The target is a nucleic acid-binding protein from Leptospira: MRIVLDANVIISALISNGLSHQVVDICIDDHEVFMSKALNTEVLNFFVRKVKTTIDEKHRIAKFLDELGPEIVPKGKPPVICRDKNDNHVLHLVQTCSARILISGDQDLLVLKKHEHTPILTPRQFLEVLNSGKLDGENFA

The starting binder is an antibody Fv: VH: QVQLQESGPGLVKPSETLSLTCTVSGFLVSGYVHHWVRQAPGKGLEWLGVIYRLGITKYNTPFTSRLTISVDTSKNQFSLKLSSVTAADTAVYYCARQVDIELAHWGQGTLVTVSS VL: EIVLTQSPDFQSVTPKEKVTITCRASQSVDTGLHWYQQKPDQSPKLLIKHASESVSGIPSRFSGSGSGTDFTLTINSLEAEDAATYYCQQSYQLLLTFGQGTKLEIK

Folding the sequences together gives this model.
Amino acid sequence: MRIVLDANVIISALISNGLSHQVVDICIDDHEVFMSKALNTEVLNFFVRKVKTTIDEKHRIAKFLDELGPEIVPKGKPPVICRDKNDNHVLHLVQTCSARILISGDQDLLVLKKHEHTPILTPRQFLEVLNSGKLDGENFA
Amino acid sequence: QVQLQESGPGLVKPSETLSLTCTVSGFLVSGYVHHWVRQAPGKGLEWLGVIYRLGITKYNTPFTSRLTISVDTSKNQFSLKLSSVTAADTAVYYCARQVDIELAHWGQGTLVTVSS
Amino acid sequence: EIVLTQSPDFQSVTPKEKVTITCRASQSVDTGLHWYQQKPDQSPKLLIKHASESVSGIPSRFSGSGSGTDFTLTINSLEAEDAATYYCQQSYQLLLTFGQGTKLEIK
Repeated sequence: MRIVLDANVIISALISNGLSHQVVDICIDDHEVFMSKALNTEVLNFFVRKVKTTIDEKHRIAKFLDELGPEIVPKGKPPVICRDKNDNHVLHLVQTCSARILISGDQDLLVLKKHEHTPILTPRQFLEVLNSGKLDGENFA
Repeated sequence: QVQLQESGPGLVKPSETLSLTCTVSGFLVSGYVHHWVRQAPGKGLEWLGVIYRLGITKYNTPFTSRLTISVDTSKNQFSLKLSSVTAADTAVYYCARQVDIELAHWGQGTLVTVSS
Repeated sequence: EIVLTQSPDFQSVTPKEKVTITCRASQSVDTGLHWYQQKPDQSPKLLIKHASESVSGIPSRFSGSGSGTDFTLTINSLEAEDAATYYCQQSYQLLLTFGQGTKLEIK
């Protein structure tokens, strides 16, 4: 499937061993992940500013992001739906790559439930869909 | 079964480098977040530092100049080096694995004494 | 740095009594606070995660509550084997910190 992971899911996968970690590994192995410059920058800025990573560590993170999926240039006007403009760029990426799923832990995105035809799922909900083949009791194709 | 085991010299001379290894089993060391914690005799727990996925490290402030945490994926181990030790570094050293954000799995601990 | 202050430092308790240990954070840690038990000559053992969540294999007499800055570990009916030192620990932000510990002894 074509998947977009928001920045907090990617960050959590690197700094914790929770569901985000499992989801990112599944996506790397079995799915197509798409990235953007804005998404890459958001992840790198977290590590530089909050974790205070060294230059070598930053390079390793950048390499991981490059391997996670291709960086595409979003097309058209970005959506202006969320109050946090950082959330709108991820919806723009979802539109551009026609993502099947957006995986997020951000409540501002999750309250939308979907963007156009793309469901917005938590890491837990994504794992449940993979295990059952269903979303909200309906078949997921 | 998840297991962590500390190993290394029990006695280190002042000014030298304390070097410990944590051997892990039941999981791949590279896929998880690992911590070192120590406890001076009769004292509380002191967090030393963490190594994240991708080898990203963060150290407690008093140790930033003396502490190195690293991973050896070929041996399924992670390690601690603490340079320029003094008697104040005498402690039981624990390795621990993070699950989600808590330290759910601990090694048995190893006592390191710093004495001439 | 987030400082965790436990109360009391030491308590002598009678079996079957209810025991309450508190942990106060110098700033909010949301629910990113965990409790550990350490018996003499043993490594710490996780008792309660995320302020109030149970841990598999831990007796149900242990419970946790709180969020933000004020947290409580409760042992509802103390057993002799519960004589230990108890630590709170926050993982809400780097750098990780532990409380100073609370030692429980059996009368």

The site combines a helix and loop around target L14, I15, S16 and N17 with helical residues including H21, F47, E57, R60, I61 and F64. The antibody meets it mainly through its heavy-chain CDR loops. Binder residues are marked HC (heavy chain) or LC (light chain), and unmarked residues belong to the target. Numbering runs sequentially along each chain. All structures and binding effects here are computed by a model rather than measured. Each variant is compared with the template, the best design so far.

## Variant 1

Q: If HC L54Y were made, would you expect a stronger or weaker binder?

A: Far weaker, by prediction. HC L54, in CDR-H2, nestles against target L14, I61 and F64, and its backbone hydrogen-bonds to R60. The tyrosine variant cannot be placed reliably, so its contacts are unknown. The larger, hydroxyl-bearing ring may not fit this hydrophobic patch.

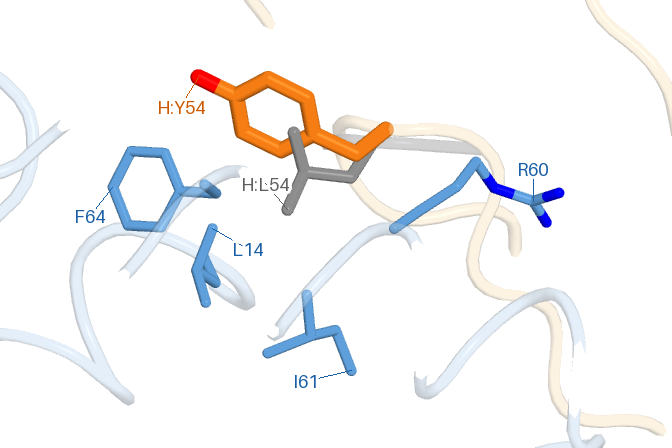
HC L54Y, with the old side chain gray, the new one orange, and target L14, R60, I61 and F64 blue. Only one of the repeated predictions is pictured each time, with dashes for its possible hydrogen bonds; a bond that most other predictions lack is treated as absent in the text.

## Variant 2

Q: I'm worried HC R53K with HC I56M might wreck binding. Should I be?

A: Yes, binding is predicted to worsen greatly. In the template's CDR-H2, HC R53 contacts L14 and H21 and forms a salt bridge with D25, while HC I56 rests on F47, E57 and I61. No dependable pose emerges for the variant, and neither edit can be blamed alone.

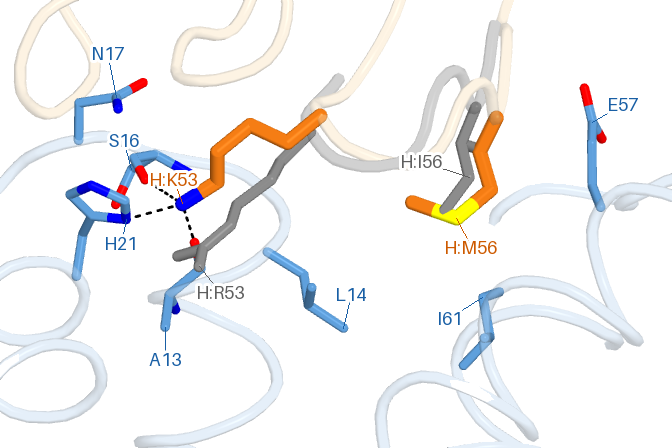
HC R53K and HC I56M near target L14, H21, E57 and I61.

## Variant 3

Q: Say we put HC G31V into the binder. Gain, loss, or no real change?

A: No real change is predicted, so the template stays. The backbone of HC G31, in CDR-H1, hydrogen-bonds to N17 and H21, whereas valine only grazes them. Those bonds seem to contribute little.

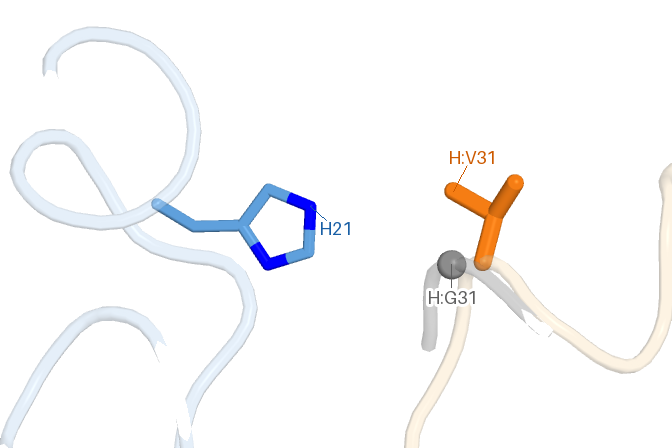
HC G31V beside target H21.

## Variant 4

Q: Would HC R53L make a stronger or weaker binder?

A: Stronger, the model predicts, and this becomes the template. Arginine's salt bridge to D25 and hydrogen bond to H21 go, but leucine still lies against L14 and H21 and adds a backbone-to-backbone hydrogen bond with L14. Elsewhere, HC K58 gains contacts with K50 and V51, and LC L94 meets K50. Nonpolar fit appears to matter more here than charge pairing.

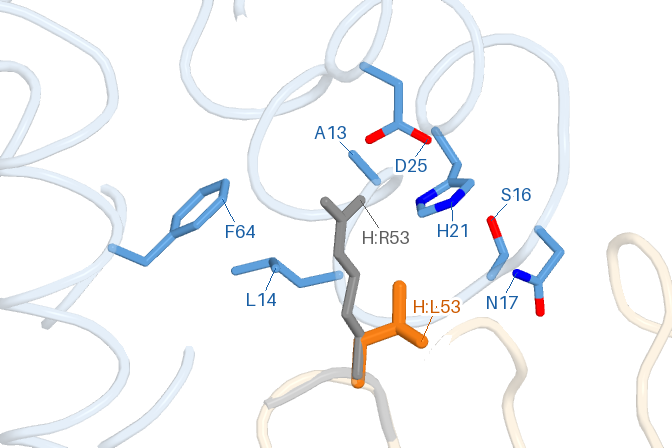
HC R53L among target L14, H21 and D25.

## Variant 5

Q: Should I worry that HC G31D with HC K58R will hurt binding?

A: Yes, predicted binding falls, and both are dropped. HC D31 keeps glycine's backbone bond to N17. HC R58, in CDR-H2, keeps lysine's contacts and adds a hydrogen bond to the V51 backbone, but LC L94 leaves K50. These mixed changes do not clearly explain the decline.

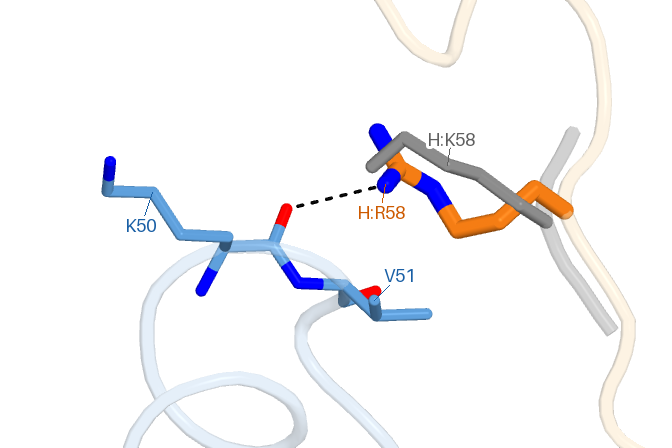
HC K58R beside target K50 and V51.

## Variant 6

Q: Suppose we introduce HC G55P and HC D100P. Gain, loss, or no real change?

A: A predicted gain, and both enter the template. HC P55, in CDR-H2, retains the backbone bond to R60 and lays its ring against that residue. In CDR-H3, HC D100 rested on G18, whereas proline only skims S16, N17 and G18. Backbone bonds from HC V33 to N17 and HC L54 to R60 disappear, as does HC I56's contact with E57. Proline may usefully stiffen a loop, but neither edit is tested alone.

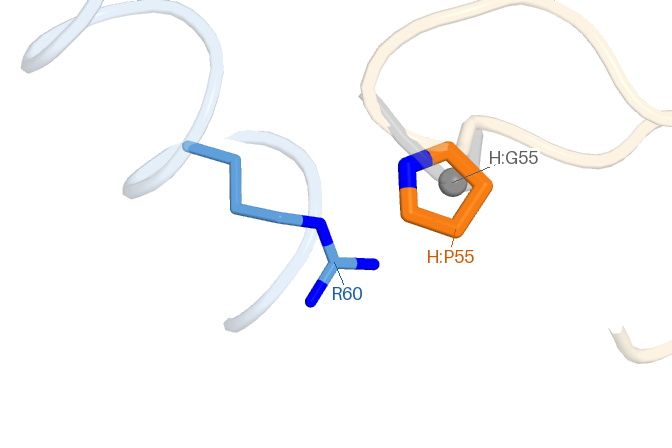
HC G55P beside target R60.

## Variant 7

Q: If HC L53F and HC P55G were made, would the binder be stronger or weaker?

A: Stronger by prediction, so both are carried forward. Leucine at HC 53 leaned on H21; phenylalanine spreads across L14, S16, N17 and H21, keeping the backbone bond to L14. The restored glycine gives up proline's ring contact but still bonds to R60, and HC L54 regains its own bond there. The broad aromatic face plausibly helps, though glycine may share the credit.

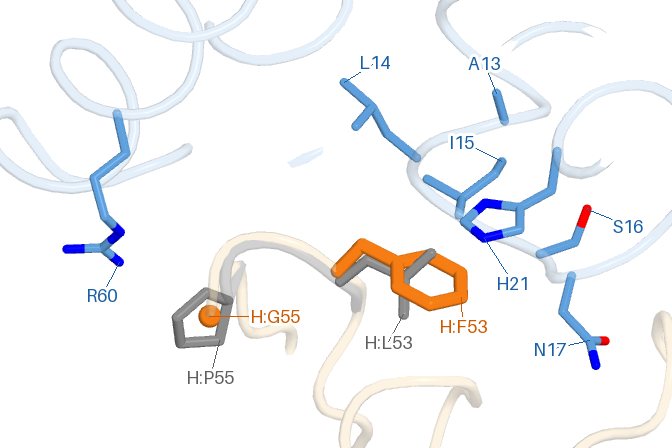
HC L53F and HC P55G with target L14, S16, N17, H21 and R60.

## Variant 8

Q: I'm uneasy about HC F53M. Will binding suffer?

A: Yes, it is predicted to, and phenylalanine stays. Methionine preserves the backbone bond and the contacts with L14, N17 and H21, but misses S16. A flexible chain probably covers this surface less well than a flat ring.

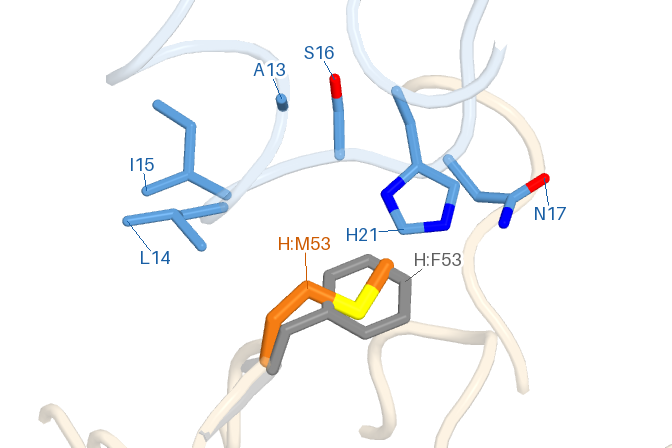
HC F53M among target L14, S16, N17 and H21.

## Variant 9

Q: Say we make HC Y32S and HC L54I. Gain, loss, or no real change?

A: A predicted loss. HC Y32, in CDR-H1, lies against N17, which serine hardly reaches. HC I54 keeps all of leucine's partners. HC F53 also loses S16, while HC P100 gains a backbone bond to N17. The missing tyrosine ring or isoleucine's different branching could be responsible.

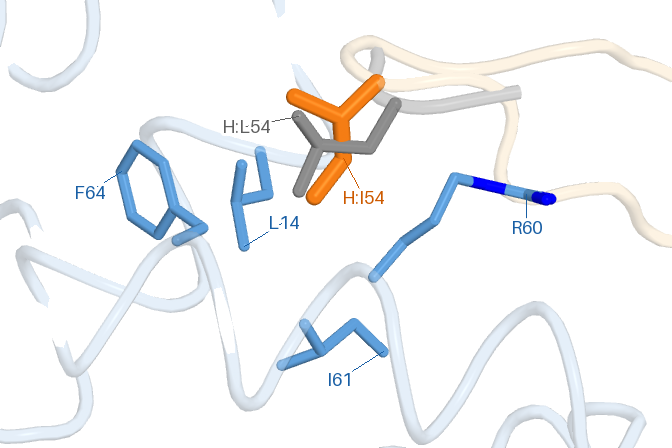
HC L54I with target L14, R60, I61 and F64.

## Variant 10

Q: With HC Y52H, would you call the result a stronger or weaker binder?

A: Much weaker, according to the model. This CDR-H2 position touches I15 with either ring, so the contacts do not explain the drop. Smaller, more polar histidine may be a poorer partner for that hydrophobic side chain.

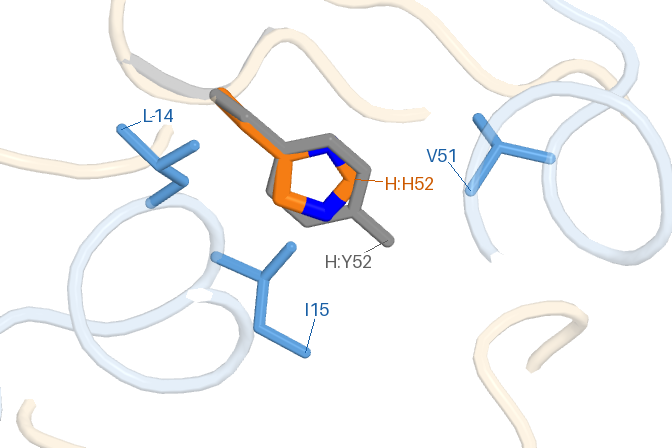
HC Y52H near target L14, I15 and V51.

## Variant 11

Q: I'm worried about HC F53L together with HC V99D. Should I be?

A: Yes, predicted binding drops sharply. Of phenylalanine's partners, leucine keeps only L14, without the backbone bond, and HC V33 loses S16. HC 99, in CDR-H3, has no lasting target contact before or after, though a new charge there might disturb the loop. The two effects cannot be separated.

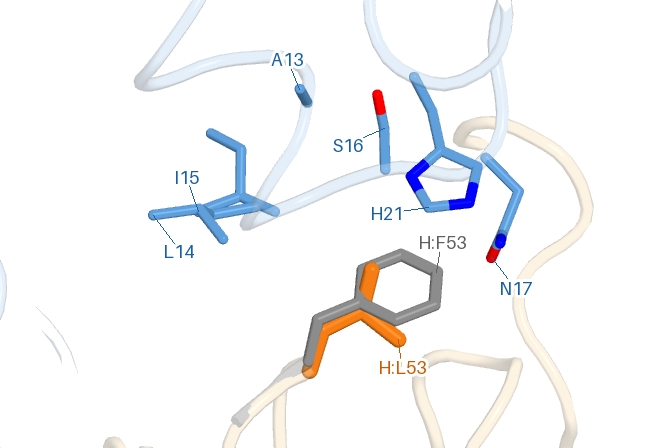
HC F53L among target L14, S16, N17 and H21.

## Variant 12

Q: Suppose the binder carries HC Q98N. Gain, loss, or no real change?

A: A loss is predicted. HC Q98, in CDR-H3, hydrogen-bonds to the I15 backbone, while asparagine makes no consistent contact. It offers the same amide on a chain one carbon shorter, which suggests that reach matters.

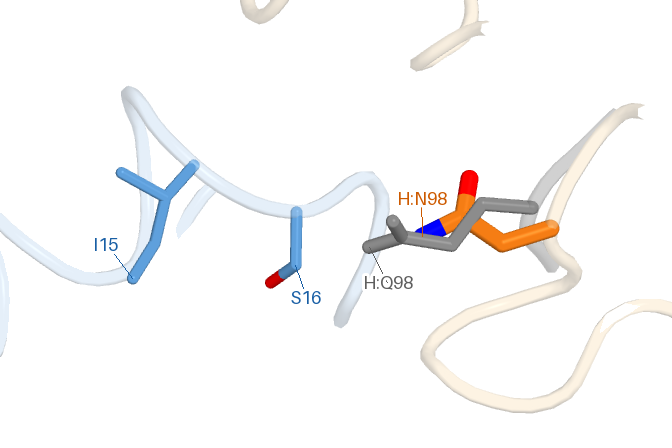
HC Q98N beside target I15 and S16.

## Variant 13

Q: Would HC Y32T with HC T57Q give a stronger or weaker binder?

A: Far weaker, by prediction. HC T32 trades tyrosine's packing for a hydrogen bond to N17. In CDR-H2, HC Q57 keeps the backbone bond to target E57 but loses the one from threonine's side chain. A short hydroxyl may suit that carboxylate better, although either edit could drive the loss.

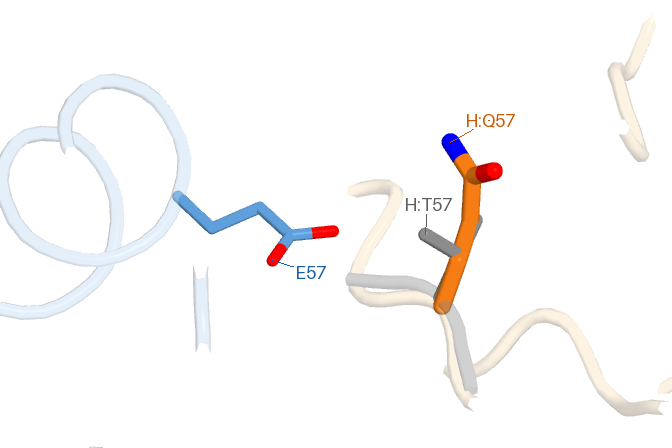
HC T57Q beside target E57.

## Variant 14

Q: Is there reason to fear HC L54N combined with HC Q98T?

A: Yes, modelled binding is far worse, and the pose is too uncertain to read. Asparagine presumably suits the L14, I61 and F64 patch poorly because it is polar, and threonine may be too short for glutamine's bond to I15. Either or both could matter.

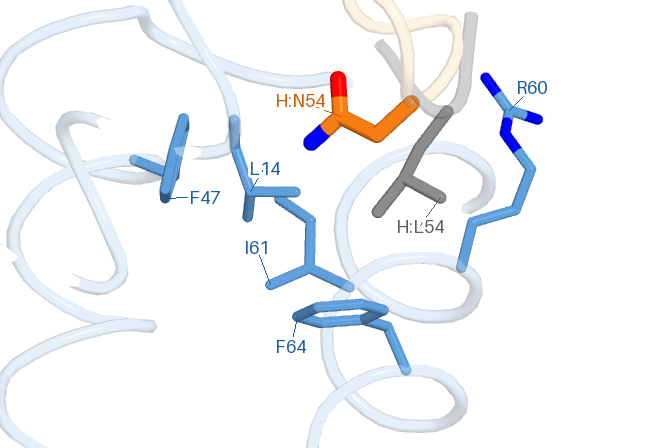
HC L54N, laid onto the template's pose, with target L14, F47, I61 and F64.

## Variant 15

Q: Say we build in HC F53R and HC Q98A. Gain, loss, or no real change?

A: A large predicted loss. Arginine holds L14 and recovers the D25 salt bridge, but gives up the ring's contacts with S16, N17 and H21. Alanine loses the I15 bond and bonds to N17 through its backbone. HC G31 gains a bond to H21, and HC V33 engages N17. These additions apparently cannot replace the ring and amide together, and LC L94 also slips off F46.

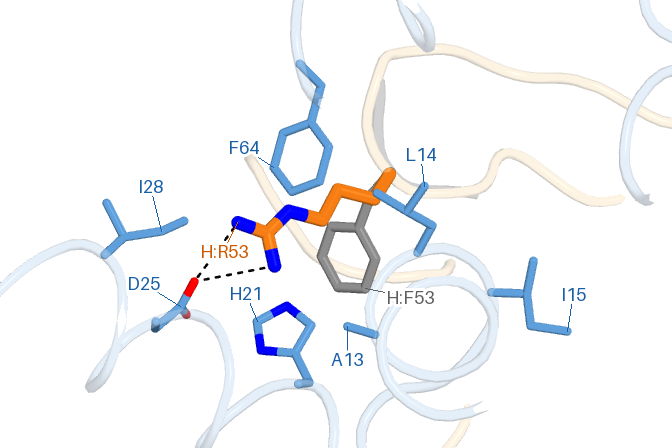
HC F53R among target L14, H21 and D25.

## Variant 16

Q: If HC G31P and HC I56H were made, would binding be stronger or weaker?

A: Much weaker, the model predicts, with no trustworthy pose. In the template, HC G31 merely brushes N17, while HC I56 sits against F47, E57 and I61. Histidine may fit that largely nonpolar spot badly, or proline may distort CDR-H1.

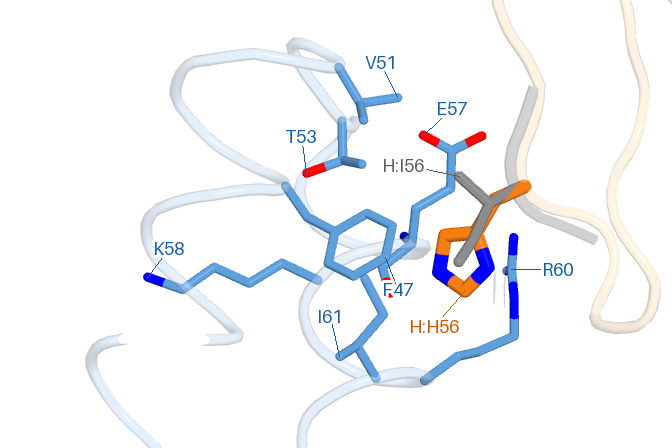
HC I56H, laid onto the template's pose, with target F47, E57 and I61.

## What the target favors

Variant 7 is the best overall. It differs from the start by HC R53F and HC D100P, and is predicted to bind far better, with a confidently modelled interface.

Its sequence is: VH: QVQLQESGPGLVKPSETLSLTCTVSGFLVSGYVHHWVRQAPGKGLEWLGVIYFLGITKYNTPFTSRLTISVDTSKNQFSLKLSSVTAADTAVYYCARQVPIELAHWGQGTLVTVSS VL: EIVLTQSPDFQSVTPKEKVTITCRASQSVDTGLHWYQQKPDQSPKLLIKHASESVSGIPSRFSGSGSGTDFTLTINSLEAEDAATYYCQQSYQLLLTFGQGTKLEIK

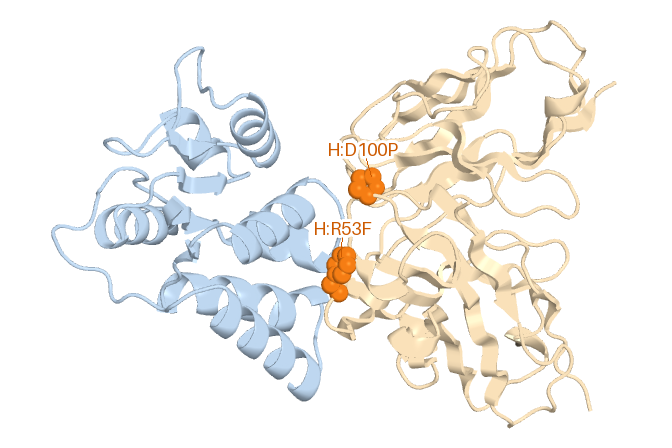
The final complex, with the target pale blue, the binder pale orange, and side chains that differ from the start as orange spheres.

The predictions favor an interface built on a hydrophobic CDR-H2: phenylalanine at HC 53 across target L14, S16, N17 and H21, leucine at HC 54 against L14, I61 and F64, and tyrosine at HC 52 on I15. From CDR-H3, they favor glutamine at HC 98, long enough to reach the I15 backbone. Support for HC I56 against F47 and I61, the HC T57 hydroxyl at E57, HC Y32 on N17, HC G55 by R60, and HC P100 is less direct, since those positions change only in paired edits.

The predictions argue against trading nonpolar coverage at HC 53 for a salt bridge, putting tyrosine at HC 54 or histidine at HC 52, and shortening HC 98. More tentatively, they disfavor polar side chains at HC 54 and HC 56, and a negative charge at HC 99.